# A nanobody against a cyclase family protein

Our target is a cyclase family protein from the Terrabacteria group.

Target sequence: MSVHDLVSLLSSARTFDLEHDRFTGAAIYPGHWPGFVYTLHRHHEVVEGQHRTSASGTIMMAEHSGTHIDALCHQAVDMEMFGGIRVTPSVQTPRGFTDLGVETIAPIMRRGVLLDVARAKGIDFLDSGYLVTADDLEAAVDAQGVVIEEGDCILVRTGWGQNFADAESYLQASGVSAGGAQWLADRRPFLCGADNVAFDFPDNVDIEIGLLPSHTILIVRNGIHIVENLNLEELAAASTSDFLFVCIPLKFHGVTGSPVRPVAITTH

Starting nanobody, numbered sequentially along the chain: QVQLVESGGGLVQVGGSLRLSCVVSGSGVFLPDIGWYRQAPGKRREMVADIYLFGNTAYAGSVKGRFTISRDNAKKTSYLQMNNVKPEDTGVYYCRLEFGGIYWGQGTQVTVSS

This is the structural model for those sequences.
């Protein structure tokens, strides 16, 4: 296949933008406050004799704000990260991590699978605080007739992405339970993503694991990345179950996550 | 700029009660994830109680049923009600806030005497 053939296939394909807009005041998990902040410092002005002008600003942001991917160094249990890497001062430095930072994630171009839990239940979005179970995920698989393969990127739709503009409401989004996270991990995906603020429900406390059990199960125990704050509504409306998933982290050296602009590409 | 100040510590008899307070100050701060930790002499700091964004709580097994965490976001204050205290509850009690980072107070001493 030539480069011309590849470009021709892409020009006839449908592309879905899976990123939400980034703006000051967008929904943010409180531990990462203030999230995204933009300040326009240089402005176009009308000044006699000044014909060419320019504008520019500064972005200051938490790496875990908006649509983003988690690096494996983002999570640890008992001072150990994925792969048994101990969190020491030589690994966790004031300027970032020397292991498992987001710069170690190669550009992702993999098969993606949408598991539309909200649609499988016949509702626009799940109830606030609802914990997505393994049975819910199986029901979505059955309803869509999709086959999950090892190395896939699995995206879970709760429907909460449609509420992203309402920051207070959006934080109450449903999330994936410990049982749901284990079900996902058993399929050995490259990453899992969801259309909510934390993948887990923020107050989800597992008896054995503690707070945010999906992060422990996926990232620490299984080396599976998480993508949060996905915009899945247009993709879901197209009734697409699998697609080419493109997700490219920025090469922030030693950083625990990256903003991303993921896309889904379909032949349908 | 976020500051946490604990108070309410002191001497308490076995079986007695004590209420700790943690007052948080700072521009724009509220208490989405705040907790109480303690450190006995010669021991590691341990979690005692946490209260999370929507009010769910977690307690160390050794204090469950005896201690109650609460918060008042209007007053930017967290409370730890300690009932039926035991000698092993002796230690320095710290509050911990997660909001735009992790912040600790300087601690308040609790001493349980028999």
């Amino acid at each position: 296949m030539s480069v011309h053939d590849l470009v021709s296939l892409l020009s006839s394909a449908r592309t879905f933008d899976l990123e939400h807009d980034r703006f000051t005041g967008a929904a943010i998990y409180p531990g990462h406050w203030p999230g995204f902040v933009y300040t326009l410092h240089r402005h176009h002005e009308v000044v006699e004799g000044q014909h060419r002008t320019s504008a520019s600003g500064t972005i200051m942001m938490a790496e875990h704000s908006g649509t983003h991917i988690d690096a494996l160094c983002h999570q640890a249990v008992d001072m150990e990260m994925f792969g048994g890497i101990r969190v020491t001062p030589s690994v966790q430095t004031p300027r970032g991590f020397t292991d498992l930072g987001v710069e170690t994630i190669a550009p992702i171009m993999r098969r993606g699978v949408l598991l539309d839990v909200a649609r499988a239940k016949g509702i626009d979005f799940l109830d606030s605080g609802y914990l997505v179970t393994a049975d819910d995920l199986e029901a979505a698989v059955d309803a869509q007739g999709v086959v999950i393969e090892e190395g896939d990127c699995i995206l879970v739709r709760t429907g909460w992405g449609q509420n992203f503009a309402d920051a207070e409401s959006y934080l109450q989004a449903s999330g994936v339970s410990a049982g749901g996270a284990q079900w996902l991990a058993d399929r050995r995906p490259f990453l899992c993503g969801a259309d909510n603020v934390a993948f887990d429900f923020p107050d989800n406390v597992d008896i054995e694991i503690g707070l945010l059990p999906s992060h422990t199960i996926l990232i620490v125990r299984n080396g599976i990345h998480i993508v949060e704050n996905l915009n899945l509504e247009e993709l879901a409306a197209a009734s697409t179950s699998d697609f080419l998933f493109v997700c490219i982290p920025l090469k922030f050296h030693g950083v625990t996550g990256s903003p991303v602009r993921p896309v889904a590409i379909t032949t349908h | 700029q976020v500051q946490l100040v604990e108070s309410g510590g002191g001497l308490v008899q076995v079986g007695g009660s004590l209420r700790l307070s943690c007052v948080v100050s700072g521009s724009g701060v509220f208490l989405p994830d705040i907790g109480w930790y303690r450190q006995a002499p010669g021991k590691r700091r341990e979690m005692v109680a946490d209260i999370y964004l929507f009010g769910n709580t977690a307690y160390a097994g050794s204090v469950k049923g005896r201690f109650t965490i609460s918060r008042d976001n209007a007053k930017k204050t967290s409370y730890l009600q300690m009932n039926n205290v035991k000698p092993e509850d002796t230690g320095v009690y710290y509050c911990r806030l997660e909001f735009g980072g992790i912040y600790w107070g300087q601690g308040t001493q609790v001493t349980v005497s028999s």

Every structure and binding effect here is a computer prediction, not a measurement.

## CDR2 and the patch around target Phe201

We begin by changing the binder's leucine 53 to asparagine and phenylalanine 54 to valine. The predicted effect on binding is strongly negative. In the starting design, our baseline, Leu53 rests on the target's Pro30, while Phe54 lies against its Leu171, Gln172, Phe201, Pro202 and Asp203. Both also hydrogen-bond to Asp203 through their backbones. The variant has no reliable pose, plausibly because a polar amide and a small valine cannot cover that largely nonpolar surface.

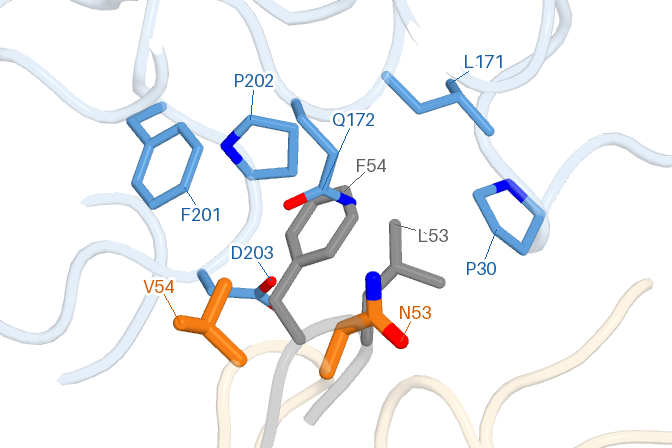
Leucine 53 to asparagine and phenylalanine 54 to valine near target Pro30, Leu171, Phe201 and Asp203, with old side chains gray, new ones orange and target residues blue. Each close-up shows one of several predicted models, with close polar atoms joined by dashes; only those that persist from model to model count as bonds in the text.

Changing phenylalanine 54 to aspartate and phenylalanine 99 to histidine yields a far looser predicted binder. No convincing complex forms, so we reason from the baseline. Aspartate would put a negative charge beside the target's Asp203, and histidine offers a smaller, more polar ring where Phe99, in CDR3, meets the target's Trp33.

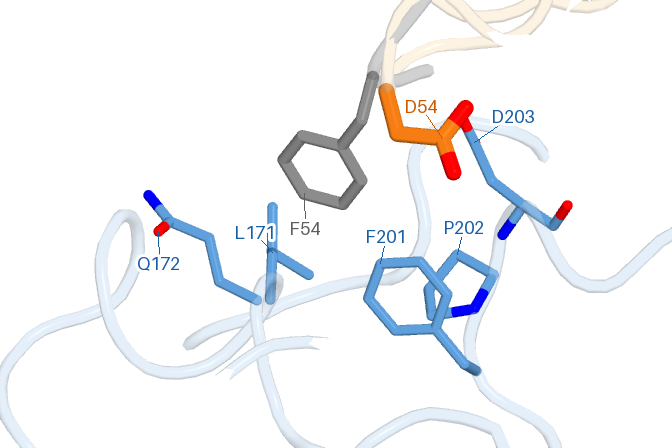
Phenylalanine 54 to aspartate, laid onto the baseline pose beside target Leu171, Phe201, Pro202 and Asp203.

As for phenylalanine 54 to tyrosine with glutamate 98 to serine, the binder is expected to bind much worse. Tyrosine adds only a hydroxyl, and Glu98 merely grazes the target's Gly31, yet the pose becomes uncertain. Perhaps the patch cannot accommodate that hydroxyl, though Glu98 may matter in ways its contacts do not show.

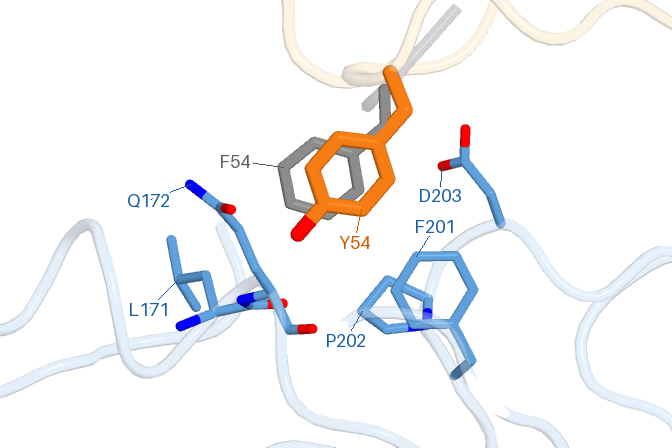
Phenylalanine 54 to tyrosine, laid onto the baseline pose near target Leu171, Gln172 and Phe201.

## The loops facing target Pro30

After phenylalanine 30 to isoleucine and glycine 100 to lysine, the binder shows a large loss in computed affinity. In the baseline, its Phe30 leans on the target's Pro30, and Gly100 forms a backbone-to-backbone hydrogen bond with that same proline. Such a close approach may leave no room for a side chain at 100. The variant cannot be placed with confidence, and the lost ring could also contribute.

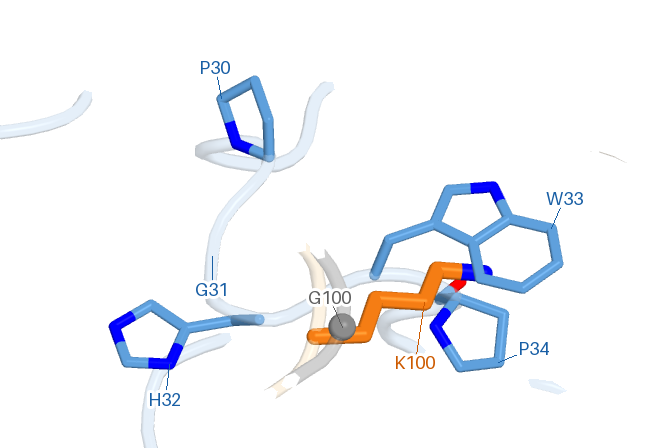
Glycine 100 to lysine, laid onto the baseline pose along target Pro30 to Pro34.

Next come proline 32 to aspartate and asparagine 56 to glycine, and their modelled effect is sharply negative, with no settled pose. The binder's Pro32 normally packs against the target's Pro30, while Asn56 both touches Asp203 and hydrogen-bonds with it. We give up a rigid nonpolar ring and a contacting side chain, which may loosen CDR1 and CDR2 at once.

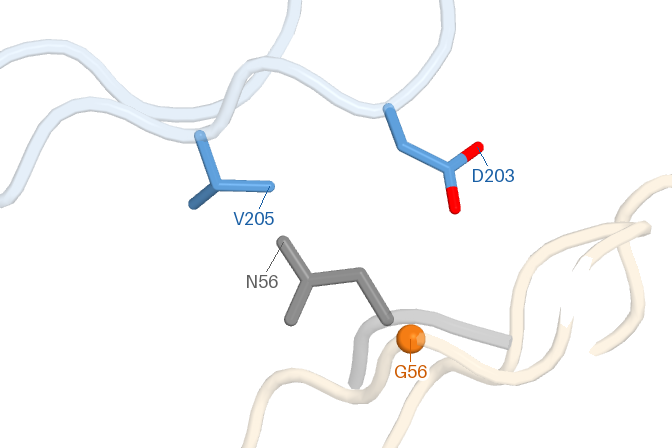
Asparagine 56 to glycine, laid onto the baseline pose beside target Asp203 and Val205.

Tyrosine 52 to aspartate, applied with glycine 100 to arginine, gives a much weaker predicted binder. Tyr52 covers the target's Val205 and Leu211, hydrophobic partners poorly suited to a short carboxylate. Arginine, like lysine, could crowd the backbone bond to the target's Pro30. Without a dependable pose, we cannot see which matters more.

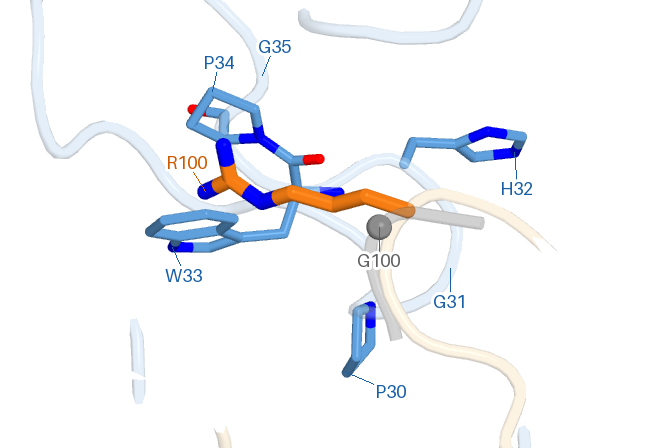
Glycine 100 to arginine, laid onto the baseline pose along target Pro30 to Gly35.

## CDR2, from target Val205 to Asp203

With tyrosine 52 to arginine and leucine 53 to isoleucine, the binder ends up binding far worse in the model, and its placement is unclear. Arginine brings a charge to the Val205 and Leu211 surface of the target. Isoleucine stays hydrophobic but branches next to the backbone, which might disturb the hydrogen bond from position 53 to the target's Asp203.

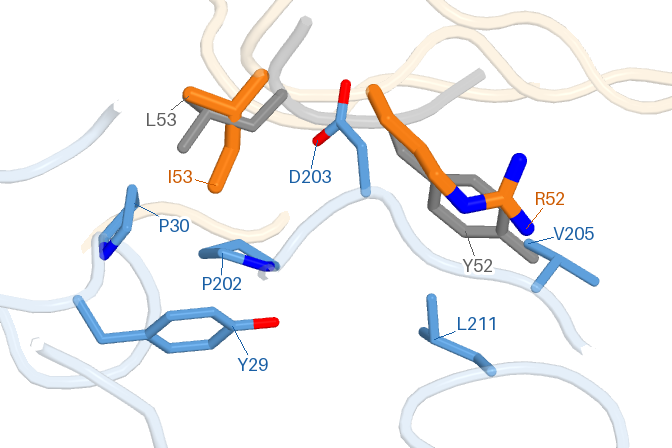
Tyrosine 52 to arginine and leucine 53 to isoleucine near target Pro30, Asp203, Val205 and Leu211.

After tyrosine 52 to phenylalanine and leucine 53 to glycine, expected affinity falls steeply, and no trustworthy pose emerges. Phenylalanine keeps the ring, whereas glycine removes the whole side chain that lies on the target's Pro30. That makes position 53 the likelier cause, although we have not tested the tyrosine hydroxyl separately.

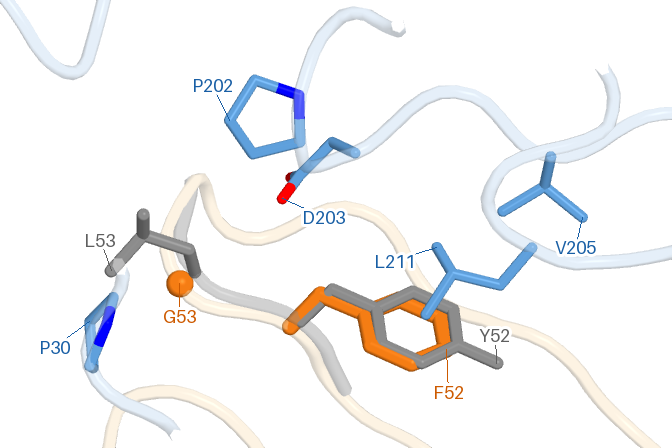
Tyrosine 52 to phenylalanine and leucine 53 to glycine, laid onto the baseline pose near target Pro30, Val205 and Leu211.

The computed effect of phenylalanine 54 to tryptophan with phenylalanine 99 to isoleucine is heavily negative. Tryptophan may be too big for the patch by the target's Phe201, and isoleucine offers Trp33 no aromatic face. The complex is again poorly defined. Smaller, charged and larger residues at 54 have now all fared badly, which suggests a close fit for phenylalanine, though each came with a second mutation.

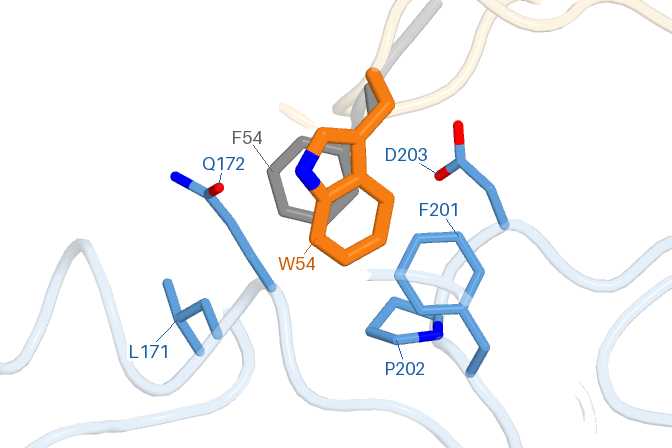
Phenylalanine 54 to tryptophan, laid onto the baseline pose against target Leu171, Gln172, Phe201 and Pro202.

Changing asparagine 56 to lysine and alanine 58 to valine yields a tighter predicted binder. Lys56 gives up asparagine's hydrogen bond to the backbone of the target's Asp203, but keeps its own backbone bond to that residue and packs along both Asp203 and Val205. Val58 also reaches Val205, where alanine made no lasting contact. Elsewhere, the binder's Gly101 loses its backbone bond to the target's Gly31.

The added packing probably explains the gain, perhaps helped by a positive charge near Asp203, but neither mutation can take the credit alone. We carry both forward as the new baseline.

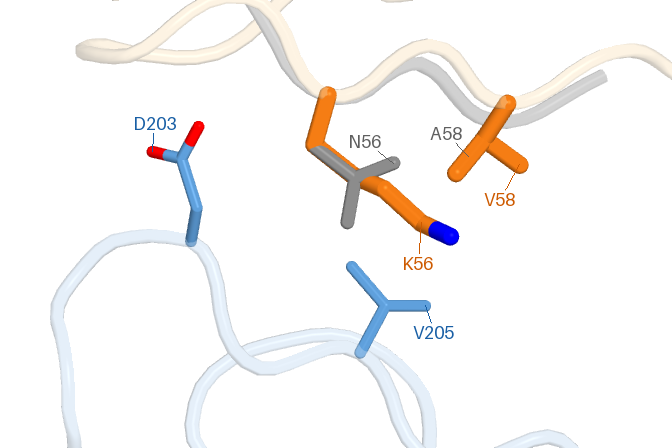
Asparagine 56 to lysine and alanine 58 to valine beside target Asp203 and Val205.

## Around target Tyr29 to Trp33

As for glycine 55 to tyrosine with glycine 100 to leucine, the binder is predicted to bind much worse than this baseline. Both glycines contact the target through their backbones, Gly55 at Asp203 and Gly100 at Pro30. Bulky side chains could obstruct those approaches or disfavor the loop shapes that glycine permits. The model finds no clear pose.

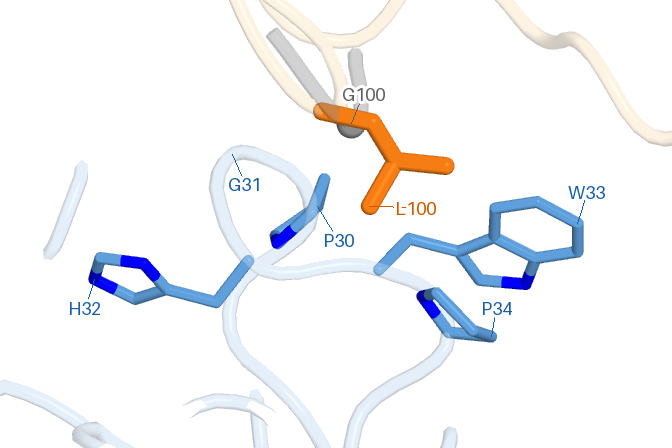
Glycine 100 to leucine, laid onto the baseline pose along target Pro30 to Pro34.

After proline 32 to phenylalanine and glycine 100 to tyrosine, we see a major loss in modelled affinity and no credible complex. Two large rings replace compact residues that both meet the target's Pro30. Charged, aliphatic and aromatic residues at 100 have all accompanied losses, so the likely difficulty is making room for a large side chain, whatever its chemistry.

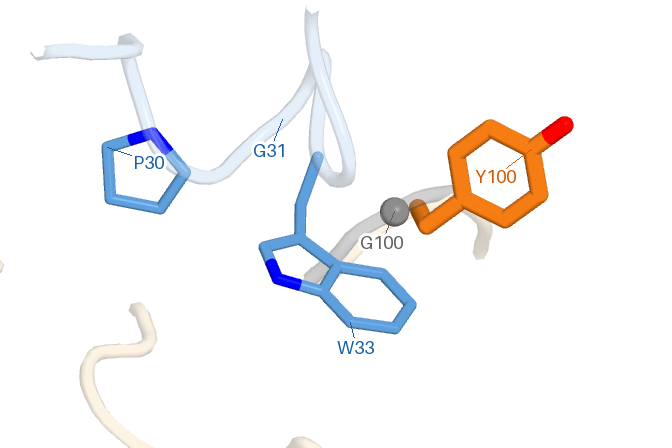
Glycine 100 to tyrosine near target Pro30, Gly31 and Trp33.

The predicted effect of phenylalanine 30 to proline with leucine 53 to phenylalanine is strongly negative. This time we have a pose to inspect. The binder's new proline makes no stable contact with the target. Phe53 keeps the Pro30 contact and the backbone bond to Asp203, but trades Pro202, which Leu53 touches in this baseline, for Leu171. The binder's Phe99 also gains contact with the target's Pro30. Apparently these new contacts do not make up for what is lost.

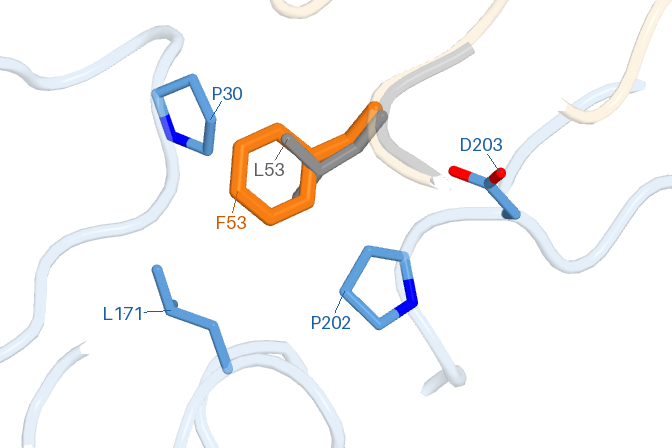
Leucine 53 to phenylalanine among target Pro30, Leu171, Pro202 and Asp203.

Phenylalanine 30 to tyrosine, applied with aspartate 33 to asparagine, yields a binder expected to hold the target more tightly. Tyr30 only brushes the target's Pro30, less contact than phenylalanine made. But where the binder's Asp33 scarcely reached Leu211, Asn33 hydrogen-bonds to the target's Tyr29, and Glu98 now packs against Gly31.

A neutral amide can both donate and accept hydrogen bonds, and is easier to bury than a carboxylate. That may explain the gain, although the mutations are not separated. Both enter the baseline.

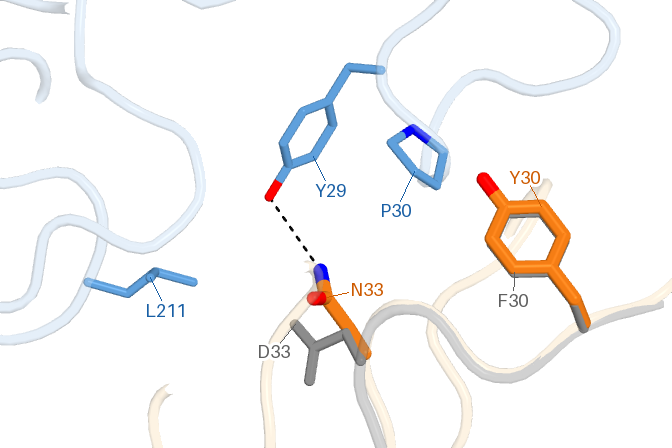
Phenylalanine 30 to tyrosine and aspartate 33 to asparagine near target Tyr29, Pro30 and Leu211.

## The nonpolar contacts of CDR2 and CDR3

With leucine 53 to tyrosine and valine 58 to lysine, the binder ends up with far poorer predicted binding. Tyr53 behaves like Phe53, keeping the target's Pro30 and the Asp203 bond while exchanging Pro202 for Leu171. Lys58 only skims Val205 and Gly210, whereas valine sat firmly on Val205. Both changes plausibly spoil a close nonpolar fit.

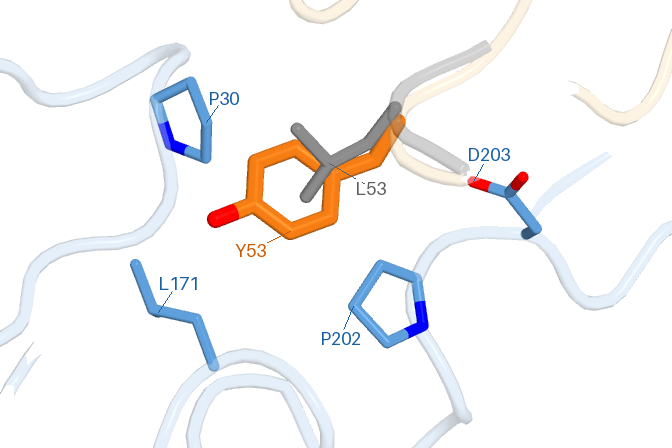
Leucine 53 to tyrosine among target Pro30, Leu171, Pro202 and Asp203.

After tyrosine 52 to arginine and phenylalanine 99 to isoleucine, computed affinity drops far below the baseline, and the pose is unresolved. Each mutation has already appeared in a losing pair. Together they remove the rings that cover the target's Val205, Leu211 and Trp33, probably weakening the hold of both loops.

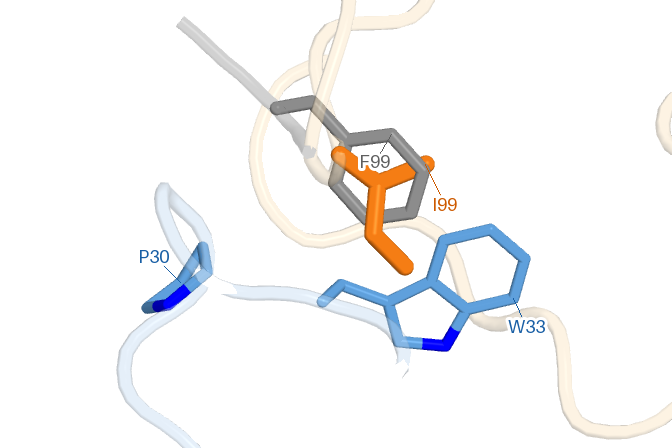
Phenylalanine 99 to isoleucine beside target Pro30 and Trp33.

## The whole interface

The best design carries four mutations: phenylalanine 30 to tyrosine, aspartate 33 to asparagine, asparagine 56 to lysine and alanine 58 to valine. It is predicted to bind far better than the starting nanobody, with a confidently modelled interface in which the backbone bond between its Gly101 and the target's Gly31 is present again.

Final sequence: QVQLVESGGGLVQVGGSLRLSCVVSGSGVYLPNIGWYRQAPGKRREMVADIYLFGKTVYAGSVKGRFTISRDNAKKTSYLQMNNVKPEDTGVYYCRLEFGGIYWGQGTQVTVSS

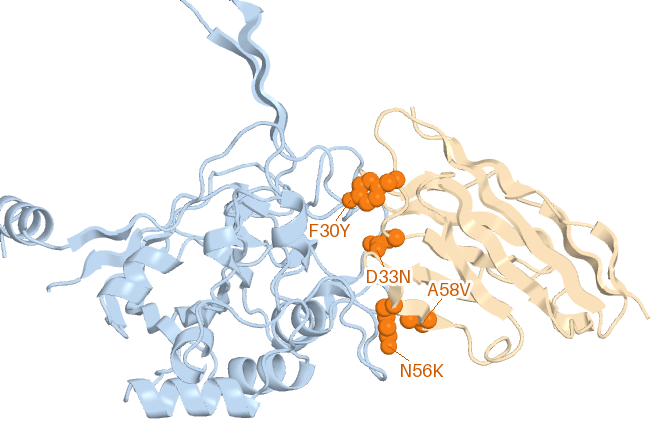
The final complex, with the target pale blue, the binder pale orange and the side chains that differ from the start as orange spheres.

So what does this target want? Remembering that every mutation came in a pair, the predictions favor a CDR2 whose backbone, from 53 through 56, hydrogen-bonds to the target's Asp203. Around those bonds they favor tyrosine at 52 over Val205 and Leu211, leucine at 53 across Pro30 and Pro202, phenylalanine at 54 by Leu171 and Phe201, and glycine at 55. Lysine at 56 and valine at 58 extend the packing onto Val205.

Along the target's Tyr29 to Trp33 stretch, they favor the binder's compact Pro32, a neutral hydrogen-bonding Asn33, phenylalanine at 99 against Trp33, and glycines at 100 and 101 for backbone pairing. Position 30 does best with an aromatic residue, though its final contact is slight. The predictions argue against charges at 52, 54 or 58, resizing the side chains at 53 and 54, and adding bulk at 55 or 100, where the backbone itself meets the target.